Client: The surface this nanobody covers is a short stretch of helix and several nearby loops on a nucleotidyltransferase domain-containing protein from a Rhodospirillaceae bacterium.

The target sequence is: MADVATTSEAGWHLPPHLAVGLSPTRIWGVEEAYRTTRRVLAGQPVRVWLFGSYAQGTVSRHSDIDIAVEAIGPVDRARLSDLIEALEDSNIPYYVDVVEVPASDTDYRAELEKTGIPWPID

The starting binder is: EVQLVESGGGLVQAGGSLRLSCAASGSIRRIIGMGWYRQAPGKQRVVVASIILPTLLDYSNSVKGRFTISRDNAKNTVYLQMNSLKPEDTAVYYCWLEDNSGEEYWGQGTQVTVSS

In silico complex, binder last:
């Protein structure tokens, strides 16, 4: 890939079938959201998904980048606040929406498992 | 209304160079991305080089090391310096720009033909 400045050698990339028709800025934006999330939530017992239009291939000019975070063990709550702050301070030019998945909302979790794209955090 | 006007295309022998320019005019919102796409006959339009503002540069593997994208201080003109041109670079080249509302703008295209 080109001269994109980064300190990471490897990471998650948006699957090619979902990148069709997206601008370079949107592809960079969602991949930068991943890099930010991985960096901030490193070592936390969480599952994370990309969901919504980016995961379904229905991105429009108004689309947010939608991220879901589920605690699967004791999580440092300050890290979740840090993630929101880091995304707001980033150069990502789109809104990034971070949703916490409540432990009691099994329907929502099941929907994420069906339609979301899991993000490898460790 | 935003308008993009490309110039600098033409016929060149393999190994030669061309410099494409794209001037943007009109009521321009804050730009978040700018660059160049190309479309060879019978192929899909694909990105060649882009600037992801403020300063991130992205190149396709096929042009890396040979092409250089840049913009001037006014931020309304983008350039593509194309060196060591190959017949495979023959295509219509389109200027592209995205503003902070997510709206994308395209030029009319300029033909680049590289003969062997």

How do they meet?

Consultant: Every structure and outcome here is computed, with no experiment to confirm it. Numbering runs sequentially along each chain, without an antibody scheme. Binder S50, I52 and L56 in CDR2 lie against target helix residues P24, T25 and W28, and binder I32 in CDR1 meets target P93 and Y94. In CDR3, binder W96 rests on target S23 and P24, while binder E98, S101 and E103 supply polar contacts. This design is our first template, the running best against which a variant is compared.

Client: What about G33H with S101A? Binder G33 grazes target T25, and S101 hydrogen-bonds to target R61 through its backbone and side chain.

Consultant: Predicted binding is far weaker, and the binder has no reliable placement. Histidine may crowd the helix, and alanine lacks serine's hydroxyl, but their effects cannot be separated.

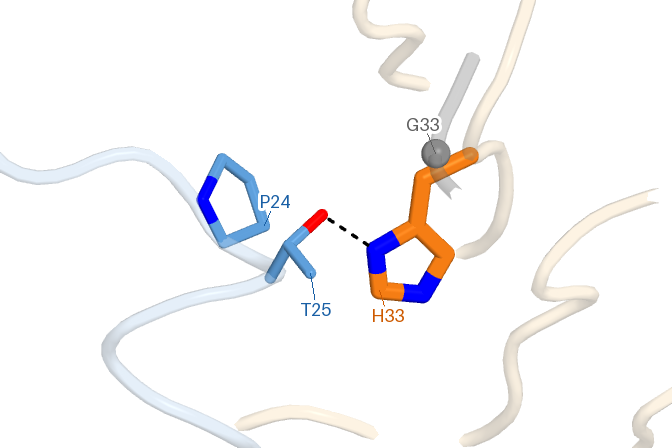
G33H near target P24 and T25, with the old side chain gray, the new one orange and target residues blue. Only one of the repeated predictions is pictured each time, with dashes for its possible hydrogen bonds; the text goes by what most predictions agree on, which may be fewer bonds.

Client: Binder D58 makes no steady contact with the target. How does D58I fare?

Consultant: It ranks lower. The isoleucine reaches target W28, but the binder shifts and its S101 loses the backbone hydrogen bond to target R61. In this setting, the new contact may not repay that disturbance.

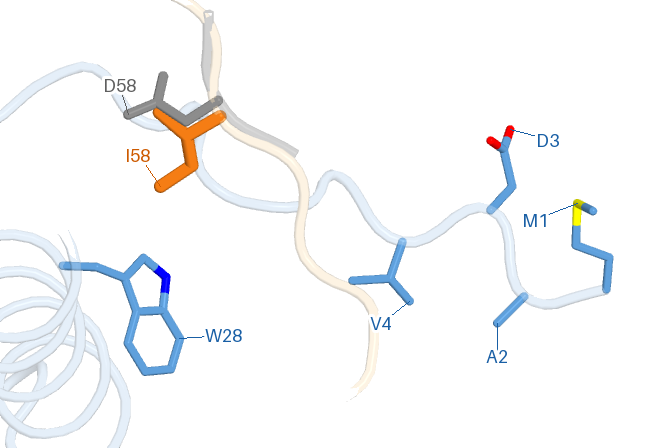
D58I with target M1, A2, D3, V4 and W28.

Client: And L56I, E98R and G102D together? Binder L56 lies against target W28, E98 hydrogen-bonds to target S23 and Y94, and G102 brushes target R61.

Consultant: That is predicted to be strongly deleterious, leaving the complex uncertain. Arginine cannot accept hydrogen bonds from hydroxyls as glutamate does, which makes E98R a plausible but unproven cause.

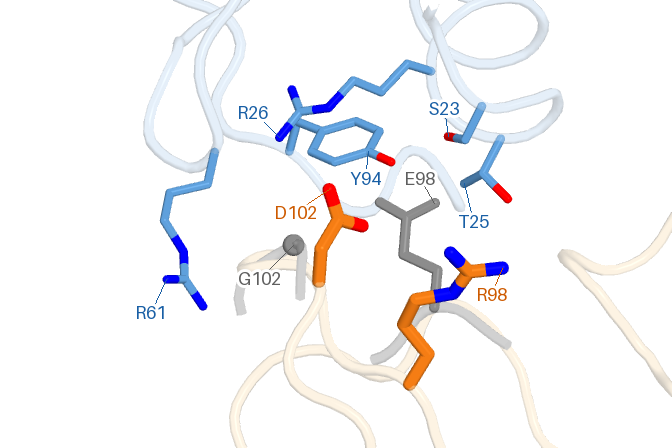
E98R and G102D with target S23, T25, R26, R61 and Y94.

Client: What of L56K, S101Y and E103K? Binder L56 contacts target W28, while S101 hydrogen-bonds to target R61 and E103 forms a salt bridge with it.

Consultant: The variant ranks far lower, with no dependable binding arrangement. A charge beside the target's tryptophan or a bulky ring beside its arginine could contribute.

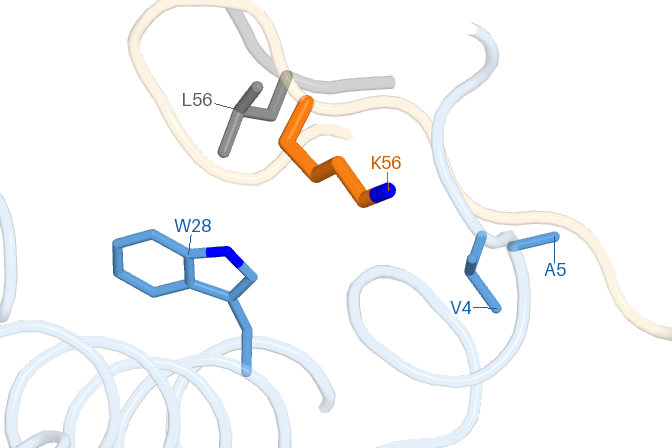
L56K beside target V4, A5 and W28.

Client: Suppose L56I comes alone, replacing the leucine that rests on target W28.

Consultant: It is predicted to strengthen binding and becomes the template. Isoleucine touches the same tryptophan, so the contacts do not explain the gain, though its branching may fit the ring better. This also points toward E98R or G102D as the trouble in the earlier triple.

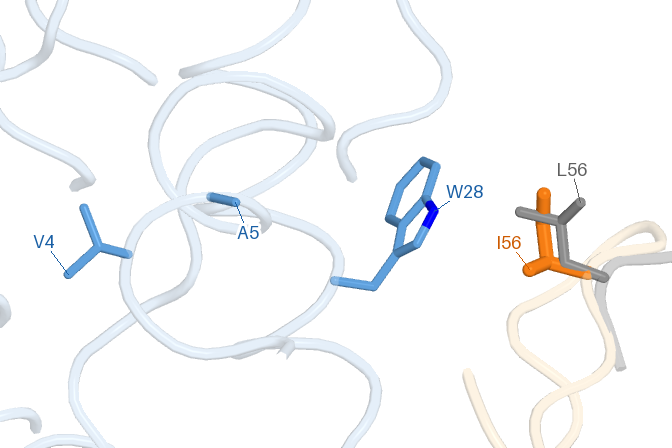
L56I beside target V4, A5 and W28.

Client: Binder G102 only skims target R61. What does G102H do?

Consultant: It is predicted to be neutral, so the template keeps glycine. Histidine settles against target R61 and Y94, and binder E103 adds packing with that arginine, but binder I32 loses target Y94. The gains and the loss may cancel.

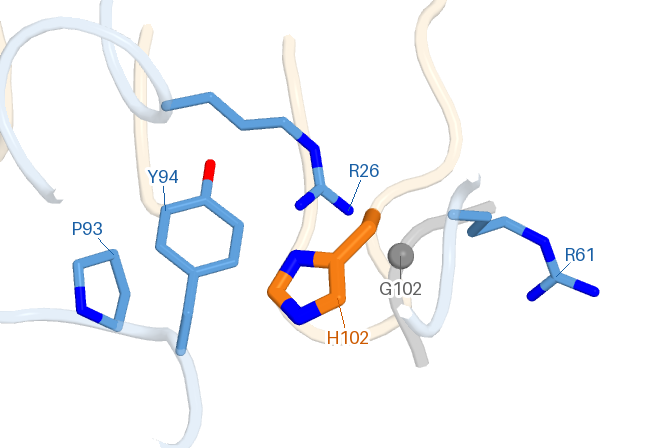
G102H among target R26, R61, P93 and Y94.

Client: How about I32K, W96Y and G102Q? In this template, binder I32 contacts target T25, P93 and Y94, W96 covers target S23 and P24, and G102 grazes target R61.

Consultant: The combination is computed to be highly unfavorable, and no trustworthy pose emerges. Burying a lysine or shrinking the aromatic ring might undermine the packing, but neither is isolated here.

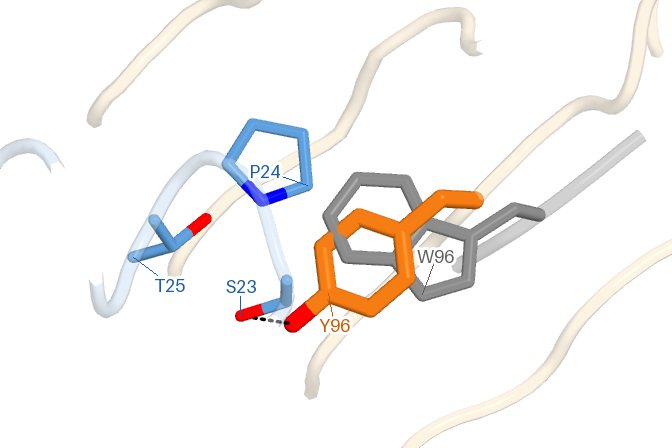
W96Y with target S23, P24 and T25.

Client: Consider I32A, I52R and S101D. Binder I32 has those same partners, I52 sits against target T25 and W28, and S101 now only brushes target R61.

Consultant: Predicted binding is much weaker, and the binder's position is unresolved. Two hydrophobic contacts are plausibly compromised at once, one by shortening the side chain and one by adding charge.

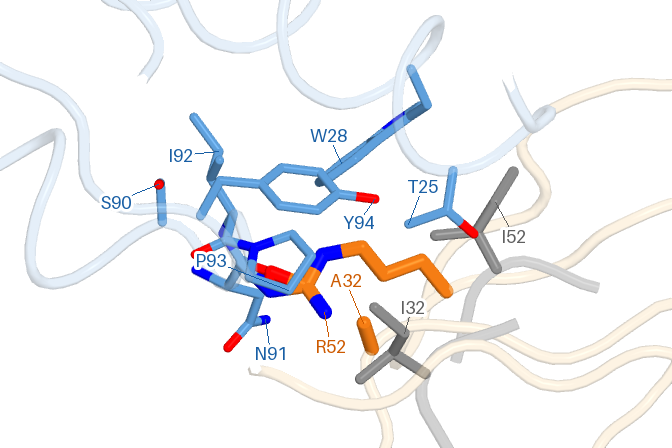
I52R and I32A with target T25, W28, N91, P93 and Y94.

Client: And I32N, I56V and E98V? Binder I32 meets target T25, P93 and Y94, I56 meets target W28, and E98 now hydrogen-bonds to target S23, T25 and Y94.

Consultant: This ranks far below the template and gives no credible placement. Valine cannot replace glutamate's bonds to those hydroxyls, and the other substitutions reduce hydrophobic surface, so any of them could matter.

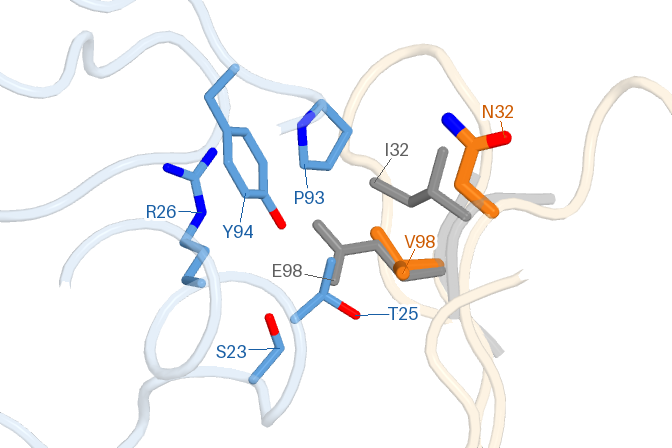
E98V and I32N, overlaid on the template's pose, with target S23, T25, R26, P93 and Y94.

Client: What happens with I52F, E98S and G102D? Binder I52 touches target T25 and W28, E98 bonds to those same hydroxyls, and G102 skims target R61.

Consultant: Together they are predicted to weaken binding greatly, with the geometry left uncertain. Serine may be too short to reach glutamate's partners, and phenylalanine too large for the space by the helix. A cost from the aspartate is also possible.

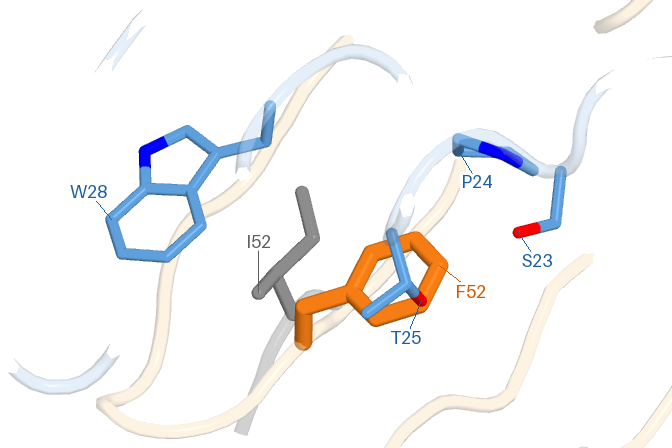
I52F, overlaid on the template's pose, with target S23, P24, T25 and W28.

Client: Take D58I, S101T and E103R. Binder D58 has no stable partner on the target, S101 grazes target R61, and E103 makes a salt bridge with it.

Consultant: The variant ranks higher, and all three substitutions enter the template. Binder I58 leans on target W28, T101 makes only glancing contact with target R61, and R103 lies against that arginine despite their like charges. Added packing may outweigh the lost salt bridge. Since D58I alone ranks lower in the starting design, any benefit from it seems to depend on other residues, and no single substitution earns the credit.

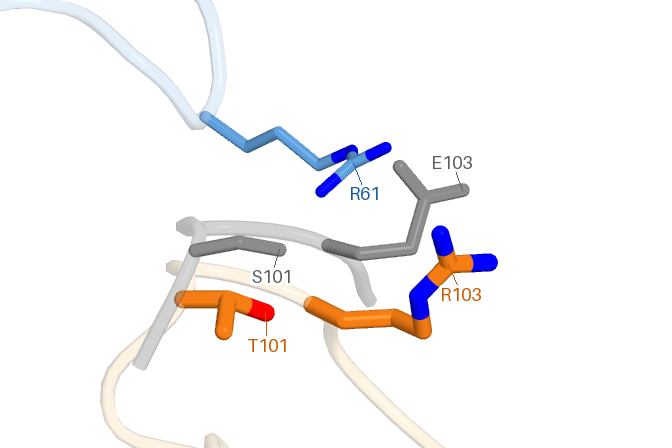
S101T and E103R beside target R61.

Client: What about I56R, G102L and R103A? Binder I56 rests on target W28, G102 brushes target R26 and R61, and R103 lies along target R61.

Consultant: They are computed to be very unfavorable, and the binder cannot be placed with confidence. As with lysine earlier, a charge at binder position 56 may suit the site poorly, though leucine's bulk or the loss of the long arginine at 103 could also be responsible.

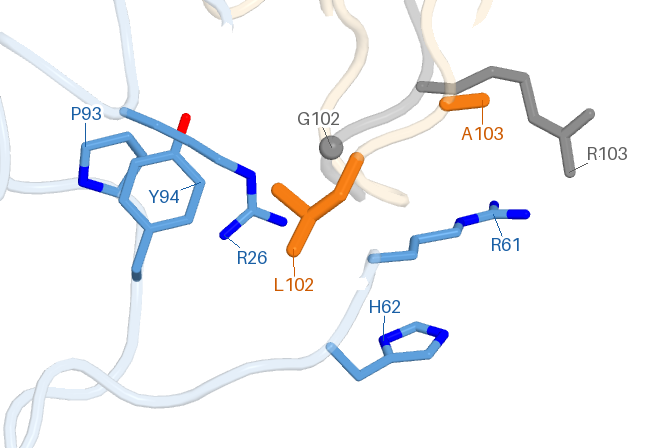
G102L and R103A with target R26, R61, H62, P93 and Y94.

Client: And P54G with G102H? Binder P54 just reaches target N91, and G102 lightly touches target R26 and R61.

Consultant: The pair is predicted to be beneficial and is carried into the template. Binder G54 has no steady contact, but H102 nestles against target R61 and Y94 and hydrogen-bonds to the backbone of target P93. Binder I52 gains target P24 and binder L53 gains target W28 and N91, while binder I32 loses target Y94. Removing proline may let CDR2 settle closer. G102H alone is neutral on an earlier template, so the gain may come from P54G or from histidine's changed surroundings.

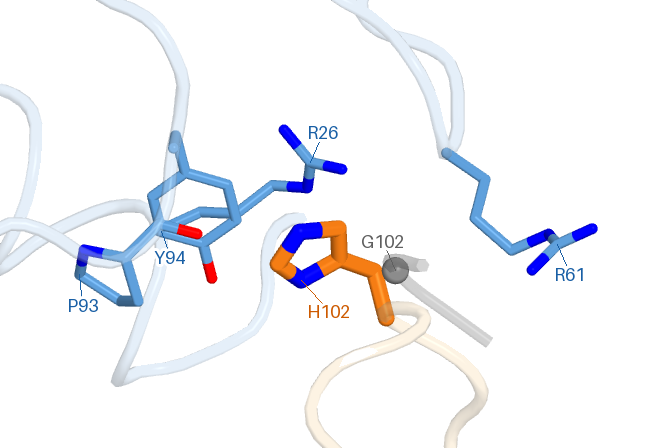
G102H with target R26, R61, P93 and Y94.

Client: Binder L53 now contacts target W28, N91 and P93. What does L53A do?

Consultant: Predicted binding is weaker. Alanine keeps only a faint contact with target N91, and binder H102 loses its hydrogen bond to target P93. Leucine's length probably helps span the target's helix and neighboring loop.

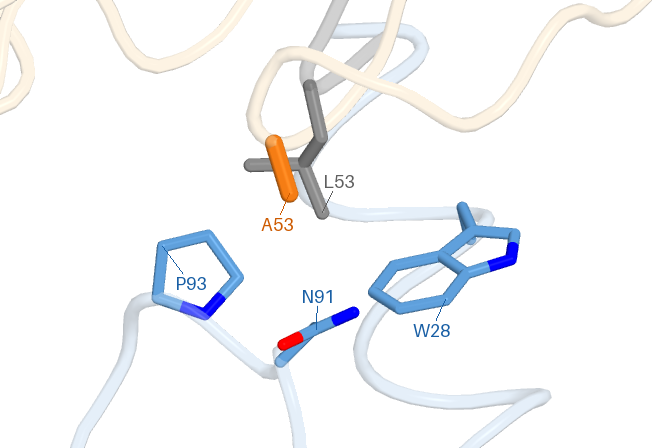
L53A with target W28, N91 and P93.

Client: How does W96Y fare alone, given that the binder's tryptophan covers target S23 and P24?

Consultant: It is predicted to be deleterious. Tyrosine keeps target P24 but not S23. Binder I58 also loses target W28, and binder E98 its bond to target T25, suggesting that the larger ring helps seat the wider interface.

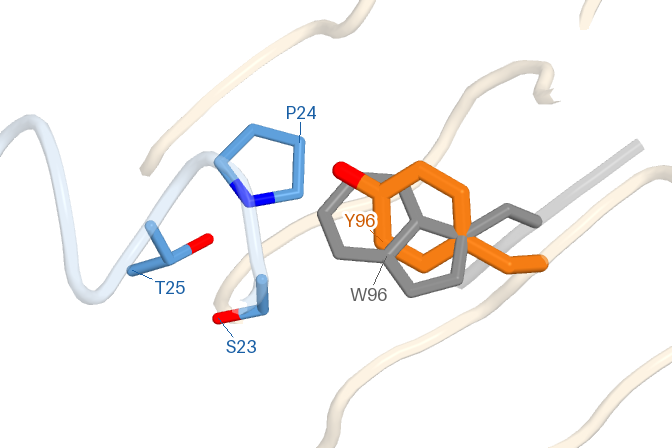
W96Y beside target S23, P24 and T25.

Client: What of S50A, I52P and L53Y? Binder S50 touches target P24, I52 touches target P24, T25 and W28, and L53 touches target W28, N91 and P93.

Consultant: The variant ranks much lower. Alanine and proline keep the old partners, proline adds a backbone hydrogen bond to target T25, and binder E98 and H102 gain some packing. However, binder Y53 misses target P93, I58 leaves target W28, and E98 loses its hydrogen bond to target T25. These mixed changes do not readily explain so large a drop, though proline may strain CDR2.

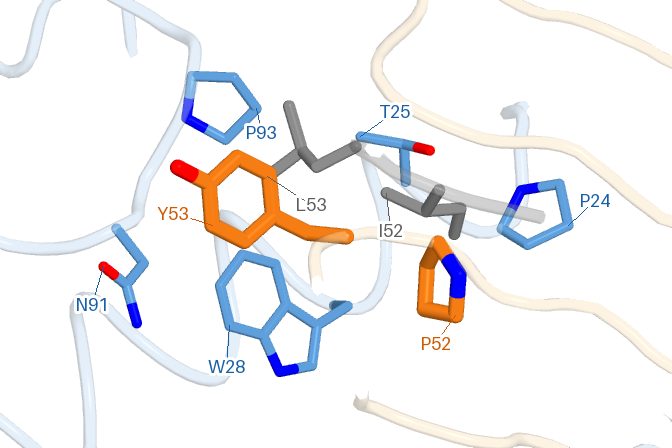
I52P and L53Y with target P24, T25, W28, N91 and P93.

Client: Suppose H102G and R103E restore the starting residues. Binder H102 contacts target R61, Y94 and the P93 backbone, and R103 lies against target R61.

Consultant: That is computed to be unfavorable. The salt bridge to target R61 returns and binder I32 regains target Y94, but glycine offers almost none of histidine's contacts. Those contacts may be worth more than the charge pair, although the two substitutions are not separated.

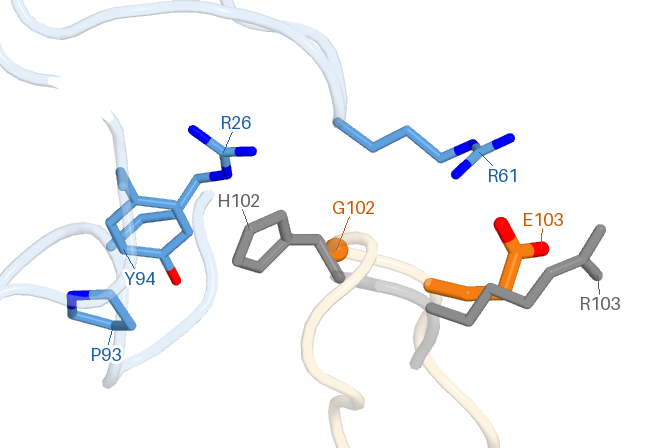
H102G and R103E with target R26, R61, P93 and Y94.

Client: And S50L, W96N and T101Y? Binder S50 rests on target P24, W96 on target S23 and P24, and the backbone of T101 now hydrogen-bonds to target R61.

Consultant: They are predicted to weaken binding sharply. Leucine and asparagine still touch target P24, but asparagine misses target S23 and tyrosine only grazes target R61. Binder V47 and I52 lose target P24, and binder I32 loses target T25. New contacts from binder I56 to target N91 and binder E104 to target S23 apparently cannot offset the disturbed fit around the helix.

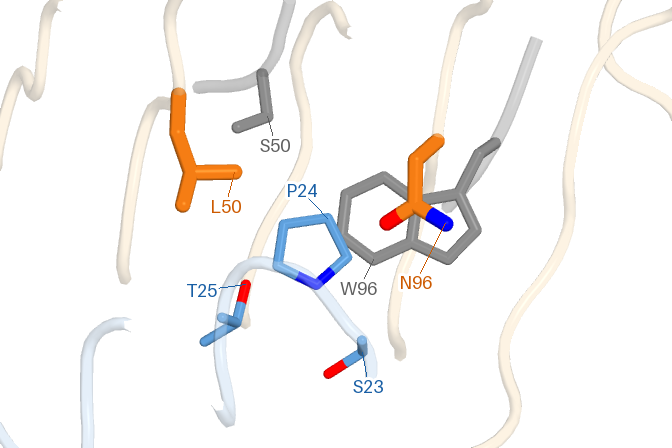
W96N and S50L with target S23, P24 and T25.

Client: Which design ranks highest overall?

Consultant: The template carrying P54G, L56I, D58I, S101T, G102H and E103R. It ranks far higher than the start, and its interface is predicted with confidence.

Its sequence is: EVQLVESGGGLVQAGGSLRLSCAASGSIRRIIGMGWYRQAPGKQRVVVASIILGTILIYSNSVKGRFTISRDNAKNTVYLQMNSLKPEDTAVYYCWLEDNTHREYWGQGTQVTVSS

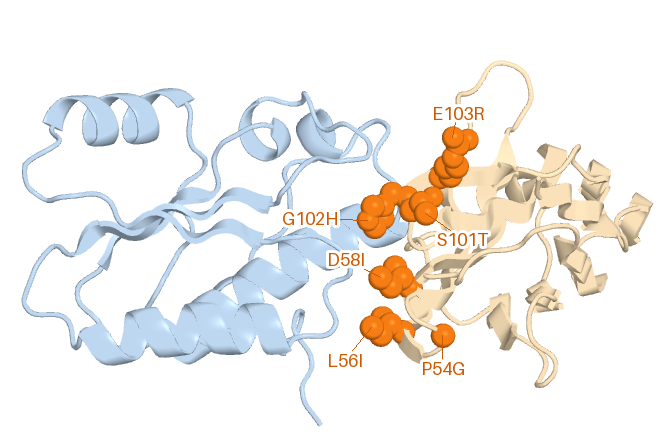
The whole final complex, with the target pale blue, the binder pale orange and side chains that differ from the start as orange spheres.

Client: What does this target want from a binder?

Consultant: The predictions favor aliphatic side chains around target W28, supplied by binder I52, L53, I56 and I58, with a flexible G54 nearby. Single substitutions support leucine over alanine at 53 and isoleucine over leucine at 56, whereas I58 and G54 are favored only in combinations. Around target P24 they favor the large ring of binder W96, alongside a small S50 and framework Y37 and V47.

They also favor keeping binder I32 against target T25 and P93, and binder E98 as a hydrogen-bond acceptor for target S23, T25 and Y94, although both inferences rest on combined substitutions. Near target R61, the preferred binder set is T101, H102 and R103, and a salt bridge appears dispensable. The predictions argue against shrinking binder L53 or W96 and, less certainly, against replacing E98, putting proline at 52 or tyrosine at 101, or adding charge at binder positions 32, 52 and 56.